The target is the OCT domain of the GTPase Obg from Mycoplasmopsis synoviae.

Target sequence: KEINYEPDFVIQKMNQNHFKVTGKKIEELVLKIPINTFDNLMRFNNILKKIGVWEALIKRDIQKGDLVEIYQHKFEWEE

Starting minibinder: MLTIEISPSRVRFTNENPRRNTRTVFLVRIRPQRPGGDRFFVTYAVGRRALSAKDPRVPLPPIRYVVEVSSAAAVEAALARMAAEVRSQ

Here is the predicted structure of the unmutated complex.
């Protein structure tokens, strides 16, 4: 395993109810996978999970109903 | 086999495809941006599991994709498109 000084993604808490996720790997994902079919949404979500975005949001104490902004995409946190 | 469950502001689609060995669940929530308003948030998640899986429950991600729609007619159109896509699963 290689130590990488560039993080895969960065999470910013914009306010009490709003998180923003950015990063080179996230931007590449957004450009590669349009959210226009169920399959593509599942692929997008699975990759976010694999990279660790869900776990990182949980560690940041995300709550049900909070907005997660990932470039042009908007998501709402559920349980 | 397609099953549709409807409750206030919420629609759940379940499609089982034996040929593909899949159970696909699509969960949609619709809410006005403001009480009494004519603009809506449509949020949705989709998950899939093998029909042969020991646990029949389909896991859904903890997060839903959000689409803003500008009218009740646009909501109806979005739901119709979603139902058609679920049927094709």
């Amino acid at each position: 395993k290689e130590i990488n000084y560039e993080p895969d993604f960065v999470i910013q808490k914009m306010n009490q109810n709003h998180f923003k996720v950015t990063g080179k790997k996230i931007e590449e994902l957004v450009l590669k996978i349009p959210i226009n079919t169920f399959d593509n949404l599942m692929r997008f979500n699975n990759i976010l999970k694999k990279i660790g975005v869900w776990e990182a949001l949980i560690k940041r104490d995300i709550q049900k109903g909070d907005l997660v902004e990932i470039y042009q995409h908007k998501f709402e946190w559920e349980e | 086999m397609l099953t549709i469950e409807i409750s206030p502001s919420r629609v759940r689609f379940t499609n089982e495809n034996p040929r593909r060995n899949t159970r696909t669940v699509f969960l949609v929530r619709i809410r006005p941006q403001r009480p009494g308003g004519d603009r809506f948030f449509v949020t949705y998640a989709v998950g899939r599991r093998a029909l042969s899986a020991k646990d029949p429950r389909v896991p859904l991600p903890p997060i839903r994709y959000v689409v803003e729609v500008s009218s009740a007619a646009a909501v109806e159109a979005a739901l119709a498109r979603m139902a058609a896509e679920v049927r094709s699963q």

All structures and binding effects described here are computed, and none has been measured.

## Round 1: position 63

The mutation I to M at position 63, in binder strand 5, is predicted to strengthen binding. Isoleucine lies against target W54, V68, F75 and W77. Methionine keeps all but W54, which now meets binder P61. Its flexible, unbranched chain may fit this hydrophobic patch more comfortably. This variant becomes the reference.

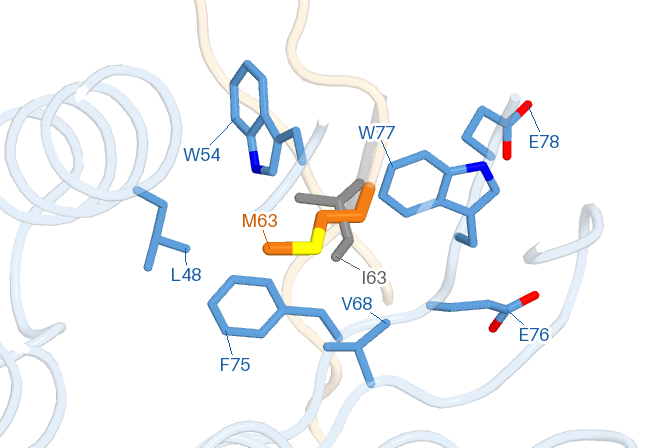
I to M at position 63 near target W54, V68, F75 and W77, with the old side chain gray, the new one orange and target residues blue. Dashes in these pictures mark polar contacts in a single prediction; the discussion ignores those that don't recur across predictions.

## Round 2: position 61

With P to R at position 61, in the loop before strand 5, the design ranks far lower and the mutation is dropped. Arginine keeps proline's contacts with target N45 and W54 and adds a hydrogen bond to N46, while binder M82 loses target F38. Fitting a long, charged side chain here may cost more than the hydrogen bond returns.

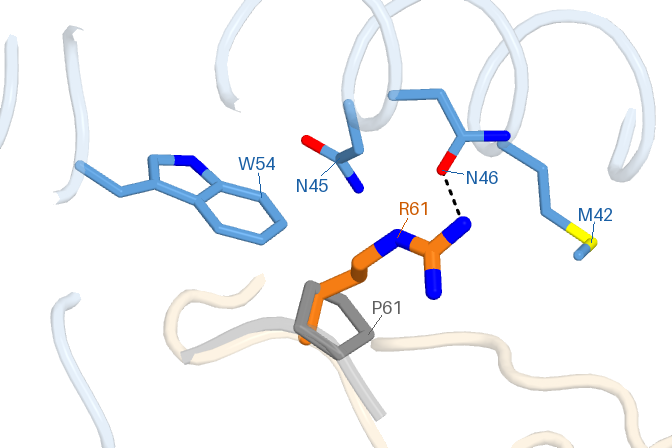
P to R at position 61, with target M42, N45, N46 and W54.

## Round 3: position 47

Changing G to M at position 47, in strand 4, is predicted to weaken binding greatly. Glycine only grazes target M42, and methionine makes just marginal contact with M42 and N46. Binder R29 moves away from the like charge of target K64, which should not hurt. The contacts do not explain the drop, though the fold may need glycine here. G47 stays.

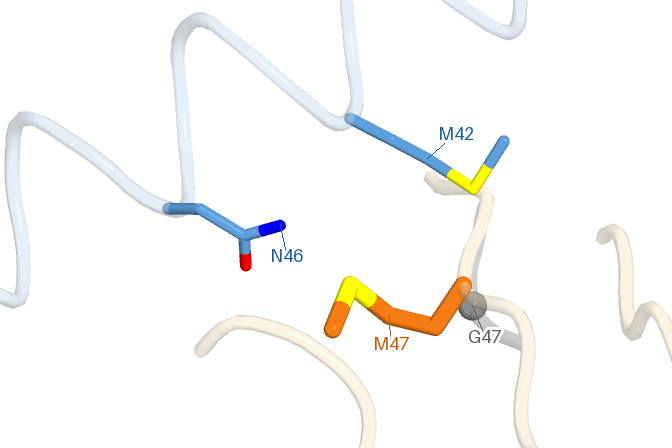
G to M at position 47, beside target M42 and N46.

## Round 4: position 61

P to T at position 61 scores about level with the reference and is not kept. Threonine retains target N45 but loses W54. Binder T24, R48 and Q89 replace Y44 and M82 against target F38, and binder R48 leaves target M42. The loop apparently accepts a small residue other than proline.

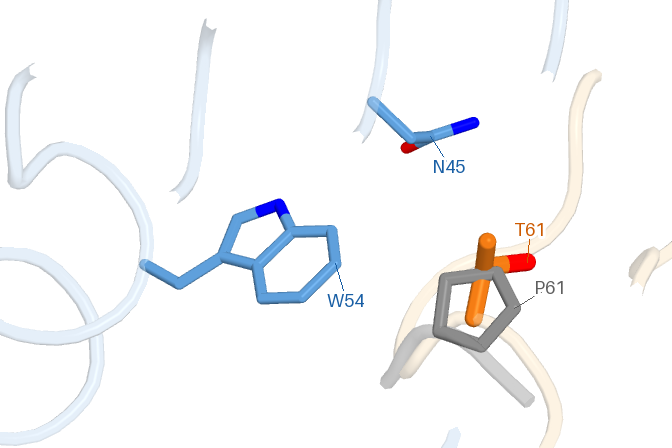
P to T at position 61, with target N45 and W54.

## Round 5: positions 67 and 86

V to I at position 67 and V to A at position 86 give a design that is predicted to bind more tightly. Position 67, in strand 5, makes no lasting target contact with either residue. In helix 1, valine 86 rests on target F38, whereas alanine hardly reaches it. No new contact accounts for the gain, and neither mutation can be credited alone. Both enter the reference.

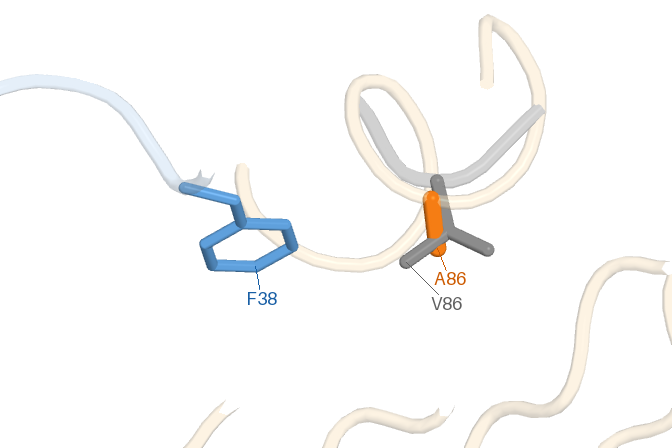
V to A at position 86, next to target F38.

## Round 6: positions 63 and 65

The pair M to R at position 63 and Y to L at position 65 scores far below the reference and is discarded. The variant cannot be placed reliably on the target, so its contacts are unknown. In the reference, binder M63 sits against target V68, F75 and W77, while binder Y65 contacts target I35, L41, H73 and F75 and hydrogen-bonds to H73. A charge in the hydrophobic patch is a plausible cause, but the smaller residue at 65 could also contribute.

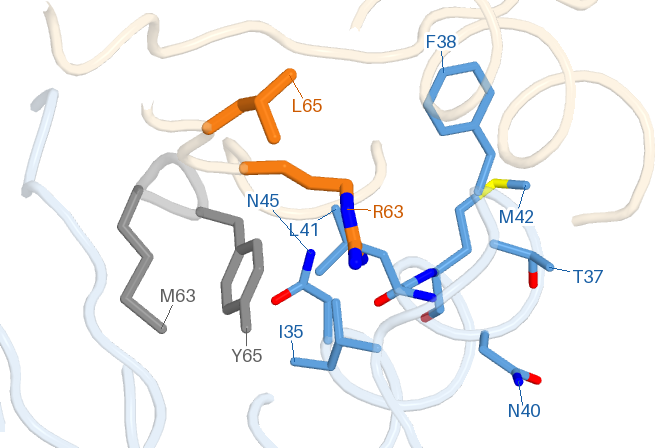
M to R at position 63 and Y to L at position 65, overlaid on the reference pose, with target residues including I35, F38, L41 and M42.

## Round 7: position 26

With F to V at position 26, in strand 3, the modelled interface improves. Both side chains touch target F38. Salt bridges appear from binder R64 to target E76 and from binder E68 to target K74, while packing is lost between binder V46 and target L41 and between binder R64 and target E78. Valine suits strands, and its smaller size may let the binder settle differently around F38. The reference now carries V26.

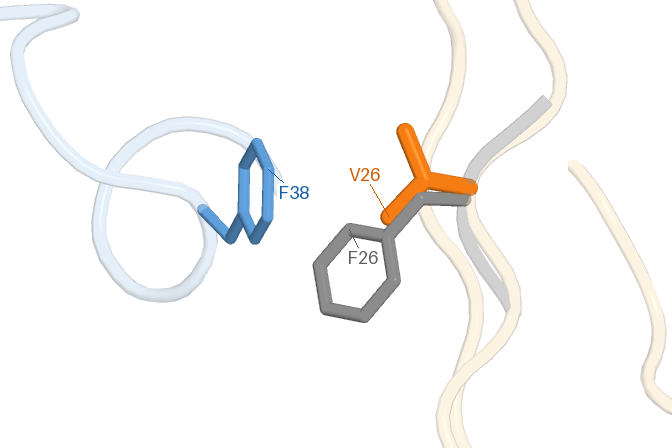
F to V at position 26, beside target F38.

## Round 8: position 86

A to L at position 86 leaves predicted binding about the same. Leucine makes the contact with target F38 that alanine nearly misses, and binder V46 regains target L41, but binder Q89 loses F38. More bulk here seems only to trade contacts, and the reference keeps alanine.

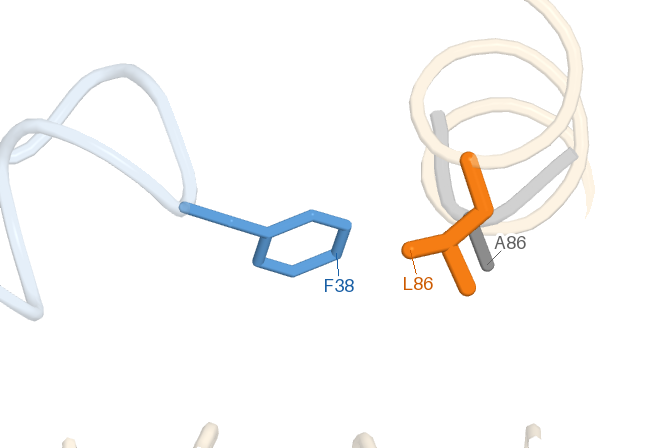
A to L at position 86, with target F38.

## Round 9: positions 64 and 66

Together, R to N at position 64 and V to R at position 66 rank alongside the reference and are not adopted. These strand 5 positions keep their backbone hydrogen bonds to target E76 and K74, respectively. Asparagine touches target E78 but lacks arginine's salt bridges to E76 and E78. The new R66 pairs with target E76 and gives up valine's contact with F75. Binder T43 also reaches E76, while binder E68 loses its bridge to K74. The gains and losses may cancel.

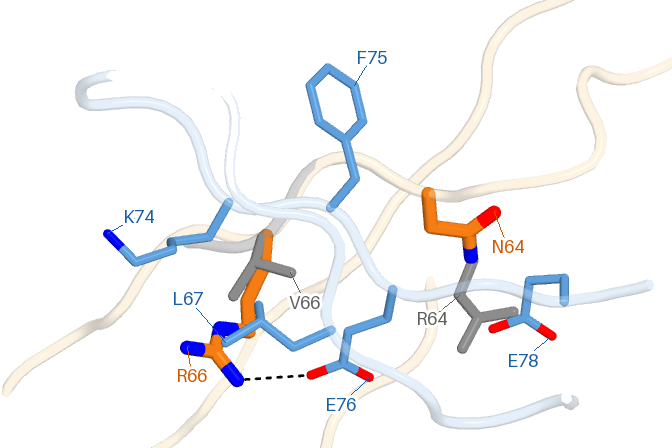
R to N at position 64 and V to R at position 66, with target K74, F75, E76 and E78.

## Round 10: position 64

Mutating R to W at position 64 has little effect on the ranking, so arginine stays. Tryptophan preserves the backbone hydrogen bond to target E76 and lies against E78, without the salt bridges to either. Binder M63 gains target W54, and binder R29 moves away from target K64. As in round 9, backbone pairing seems to matter more here than charge.

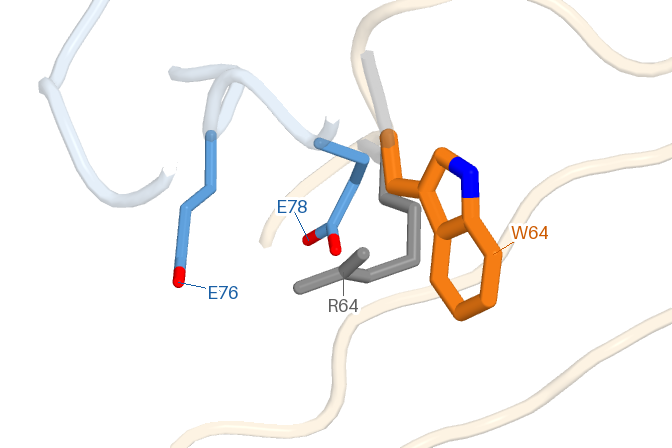
R to W at position 64, near target E76 and E78.

## Round 11: position 65

The variant with Y to K at position 65 is predicted to bind about as tightly as the reference, which is unchanged. Lysine loses the hydrogen bond to target H73 but still contacts I35, L41, H73 and F75. Its long aliphatic stem probably stands in for the ring, and the hydrogen bond appears dispensable.

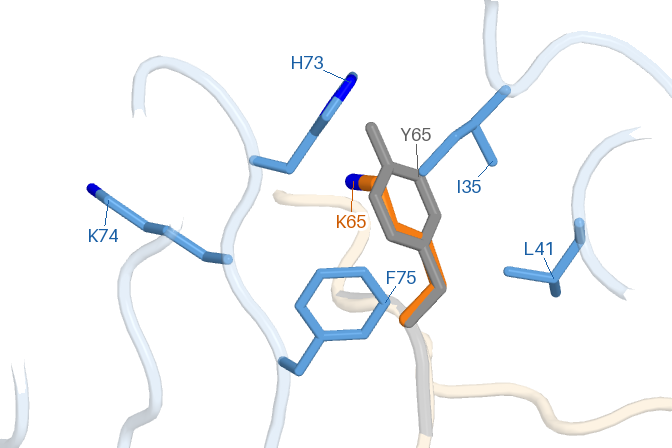
Y to K at position 65, among target I35, L41, H73 and F75.

## Round 12: position 19

R to E at position 19 makes no appreciable difference to predicted binding and is not carried forward. Neither residue in this binder loop stays in contact with the target, which is probably why the charge reversal is tolerated.

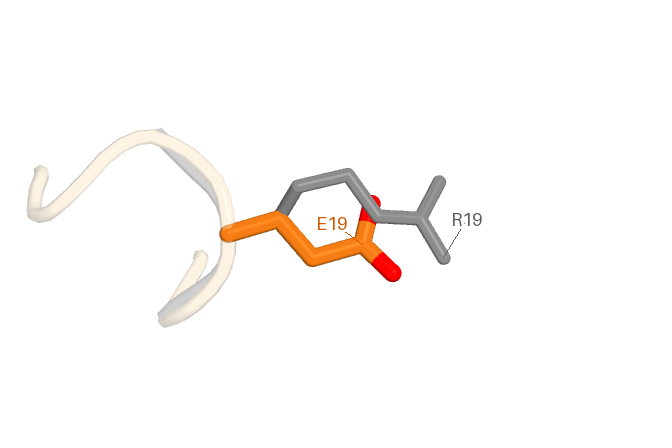
R to E at position 19, with no target residue near enough to draw.

## Round 13: positions 61 and 86

When P to F at position 61 is combined with A to W at position 86, the modelled interface deteriorates sharply. Phenylalanine adds target M42 and N46 to proline's N45 and W54, and tryptophan engages target F38 more fully than alanine. Binder V46 shifts from target F38 to L41, binder R64 loses its bridge to target E78, and binder R29 leaves target K64. The added bulk may displace the binder. Round 2 casts suspicion on position 61, but the effects are not separated. Neither mutation is kept.

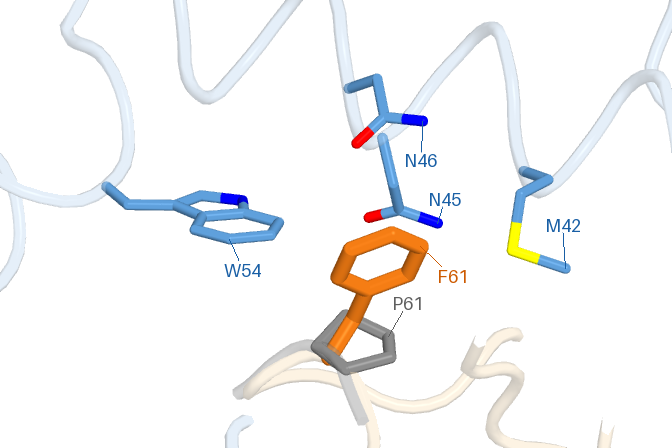
P to F at position 61, with target M42, N45, N46 and W54.

## Round 14: positions 65 and 85

A design with Y to W at position 65 and E to F at position 85 is predicted to bind much more weakly and is set aside. Tryptophan retains target I35, L41 and F75 but loses H73 entirely. In helix 1, phenylalanine still touches target F38, but lacks glutamate's hydrogen bond to the F38 backbone and its contact with T37.

Binder V26 also loses target F38, and the salt bridges gained in round 7 disappear as binder R64 returns to lying against target E78. An oversized ring at 65, the lost polar anchor at 85, or both could be responsible.

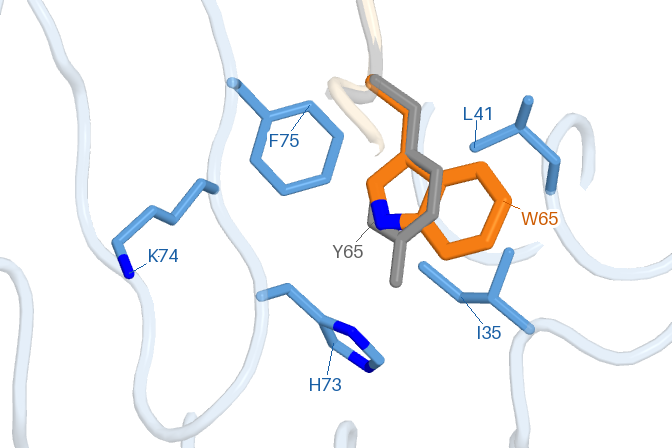
Y to W at position 65, among target I35, L41, H73 and F75.

## Round 15: position 60

L to F at position 60 scores on a par with the reference, which keeps leucine. Although this loop position adjoins binder P61, neither side chain makes a persistent target contact, so the ring seems to have nothing to engage.

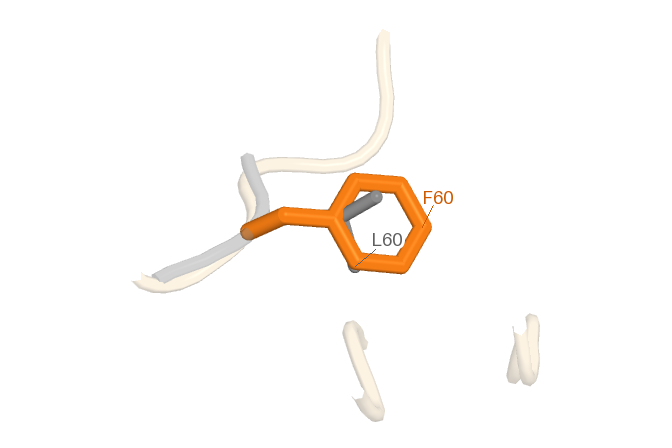
L to F at position 60, with no target residue within drawing range.

## Round 16: positions 46 and 64

Combining V to A at position 46 with R to E at position 64 gives a far lower ranking, and the reference stands. The prediction yields no dependable binding arrangement, so only the old contacts can be read. Binder V46, in strand 4, covers target F38 and M42, which alanine would do less well. Glutamate at 64 would face the acidic target E76 and E78, turning arginine's attraction into repulsion. Either change could explain the result.

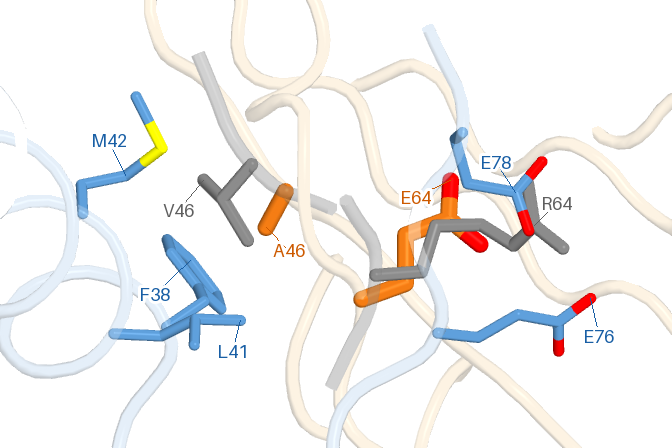
V to A at position 46 and R to E at position 64, with target F38, L41, M42, E76 and E78.

## The best design and what the predictions favor

The best design is the reference from round 7, which ranks far higher than the start and has a confidently predicted interface. It carries F to V at position 26, I to M at position 63, V to I at position 67 and V to A at position 86.

Final sequence: MLTIEISPSRVRFTNENPRRNTRTVVLVRIRPQRPGGDRFFVTYAVGRRALSAKDPRVPLPPMRYVIEVSSAAAVEAALARMAAEARSQ

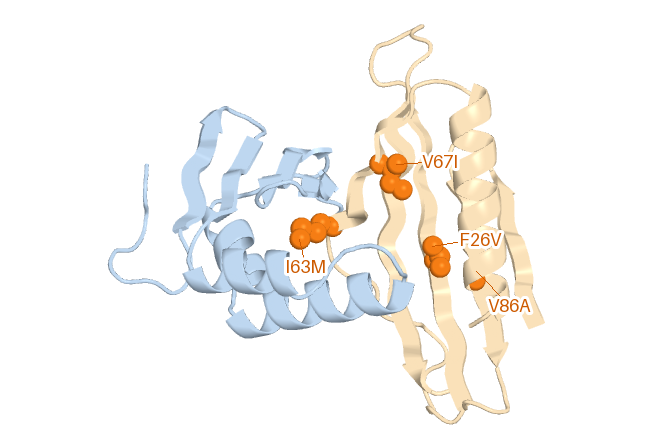
The whole final complex, with the target pale blue, the binder pale orange and the side chains that differ from the start as orange spheres.

The predictions favor a binder whose positions 62, 64 and 66 pair through the backbone with target K74, E76, E78 and E79. Alongside this pairing, position 63 does best with a flexible hydrophobic residue against target V68, F75 and W77. Position 65 suits a side chain that spans target I35, L41, H73 and F75, as tyrosine and lysine both do. Binder R29, R31 and R64 complement target E76 and E78, and binder E68 pairs with target K74, although position 64 also accepts a neutral residue.

Target F38 is the other center of the interface, surrounded by binder V26, Y44, V46, M82, E85 and Q89, with binder R48 bridging to target D39 nearby. Here the models favor modest hydrophobic side chains: valine outranks phenylalanine at 26, and alanine is enough at 86. They also favor glycine at 47 and a compact residue at 61, since every variant that extends either position to target N46 ranks far lower.

Other changes to avoid, judged only from paired mutations, are a charge at 63, an acid at 64, leucine at 65, tryptophan at 65 or 86, a smaller residue at 46 and loss of the hydrogen-bonding glutamate at 85.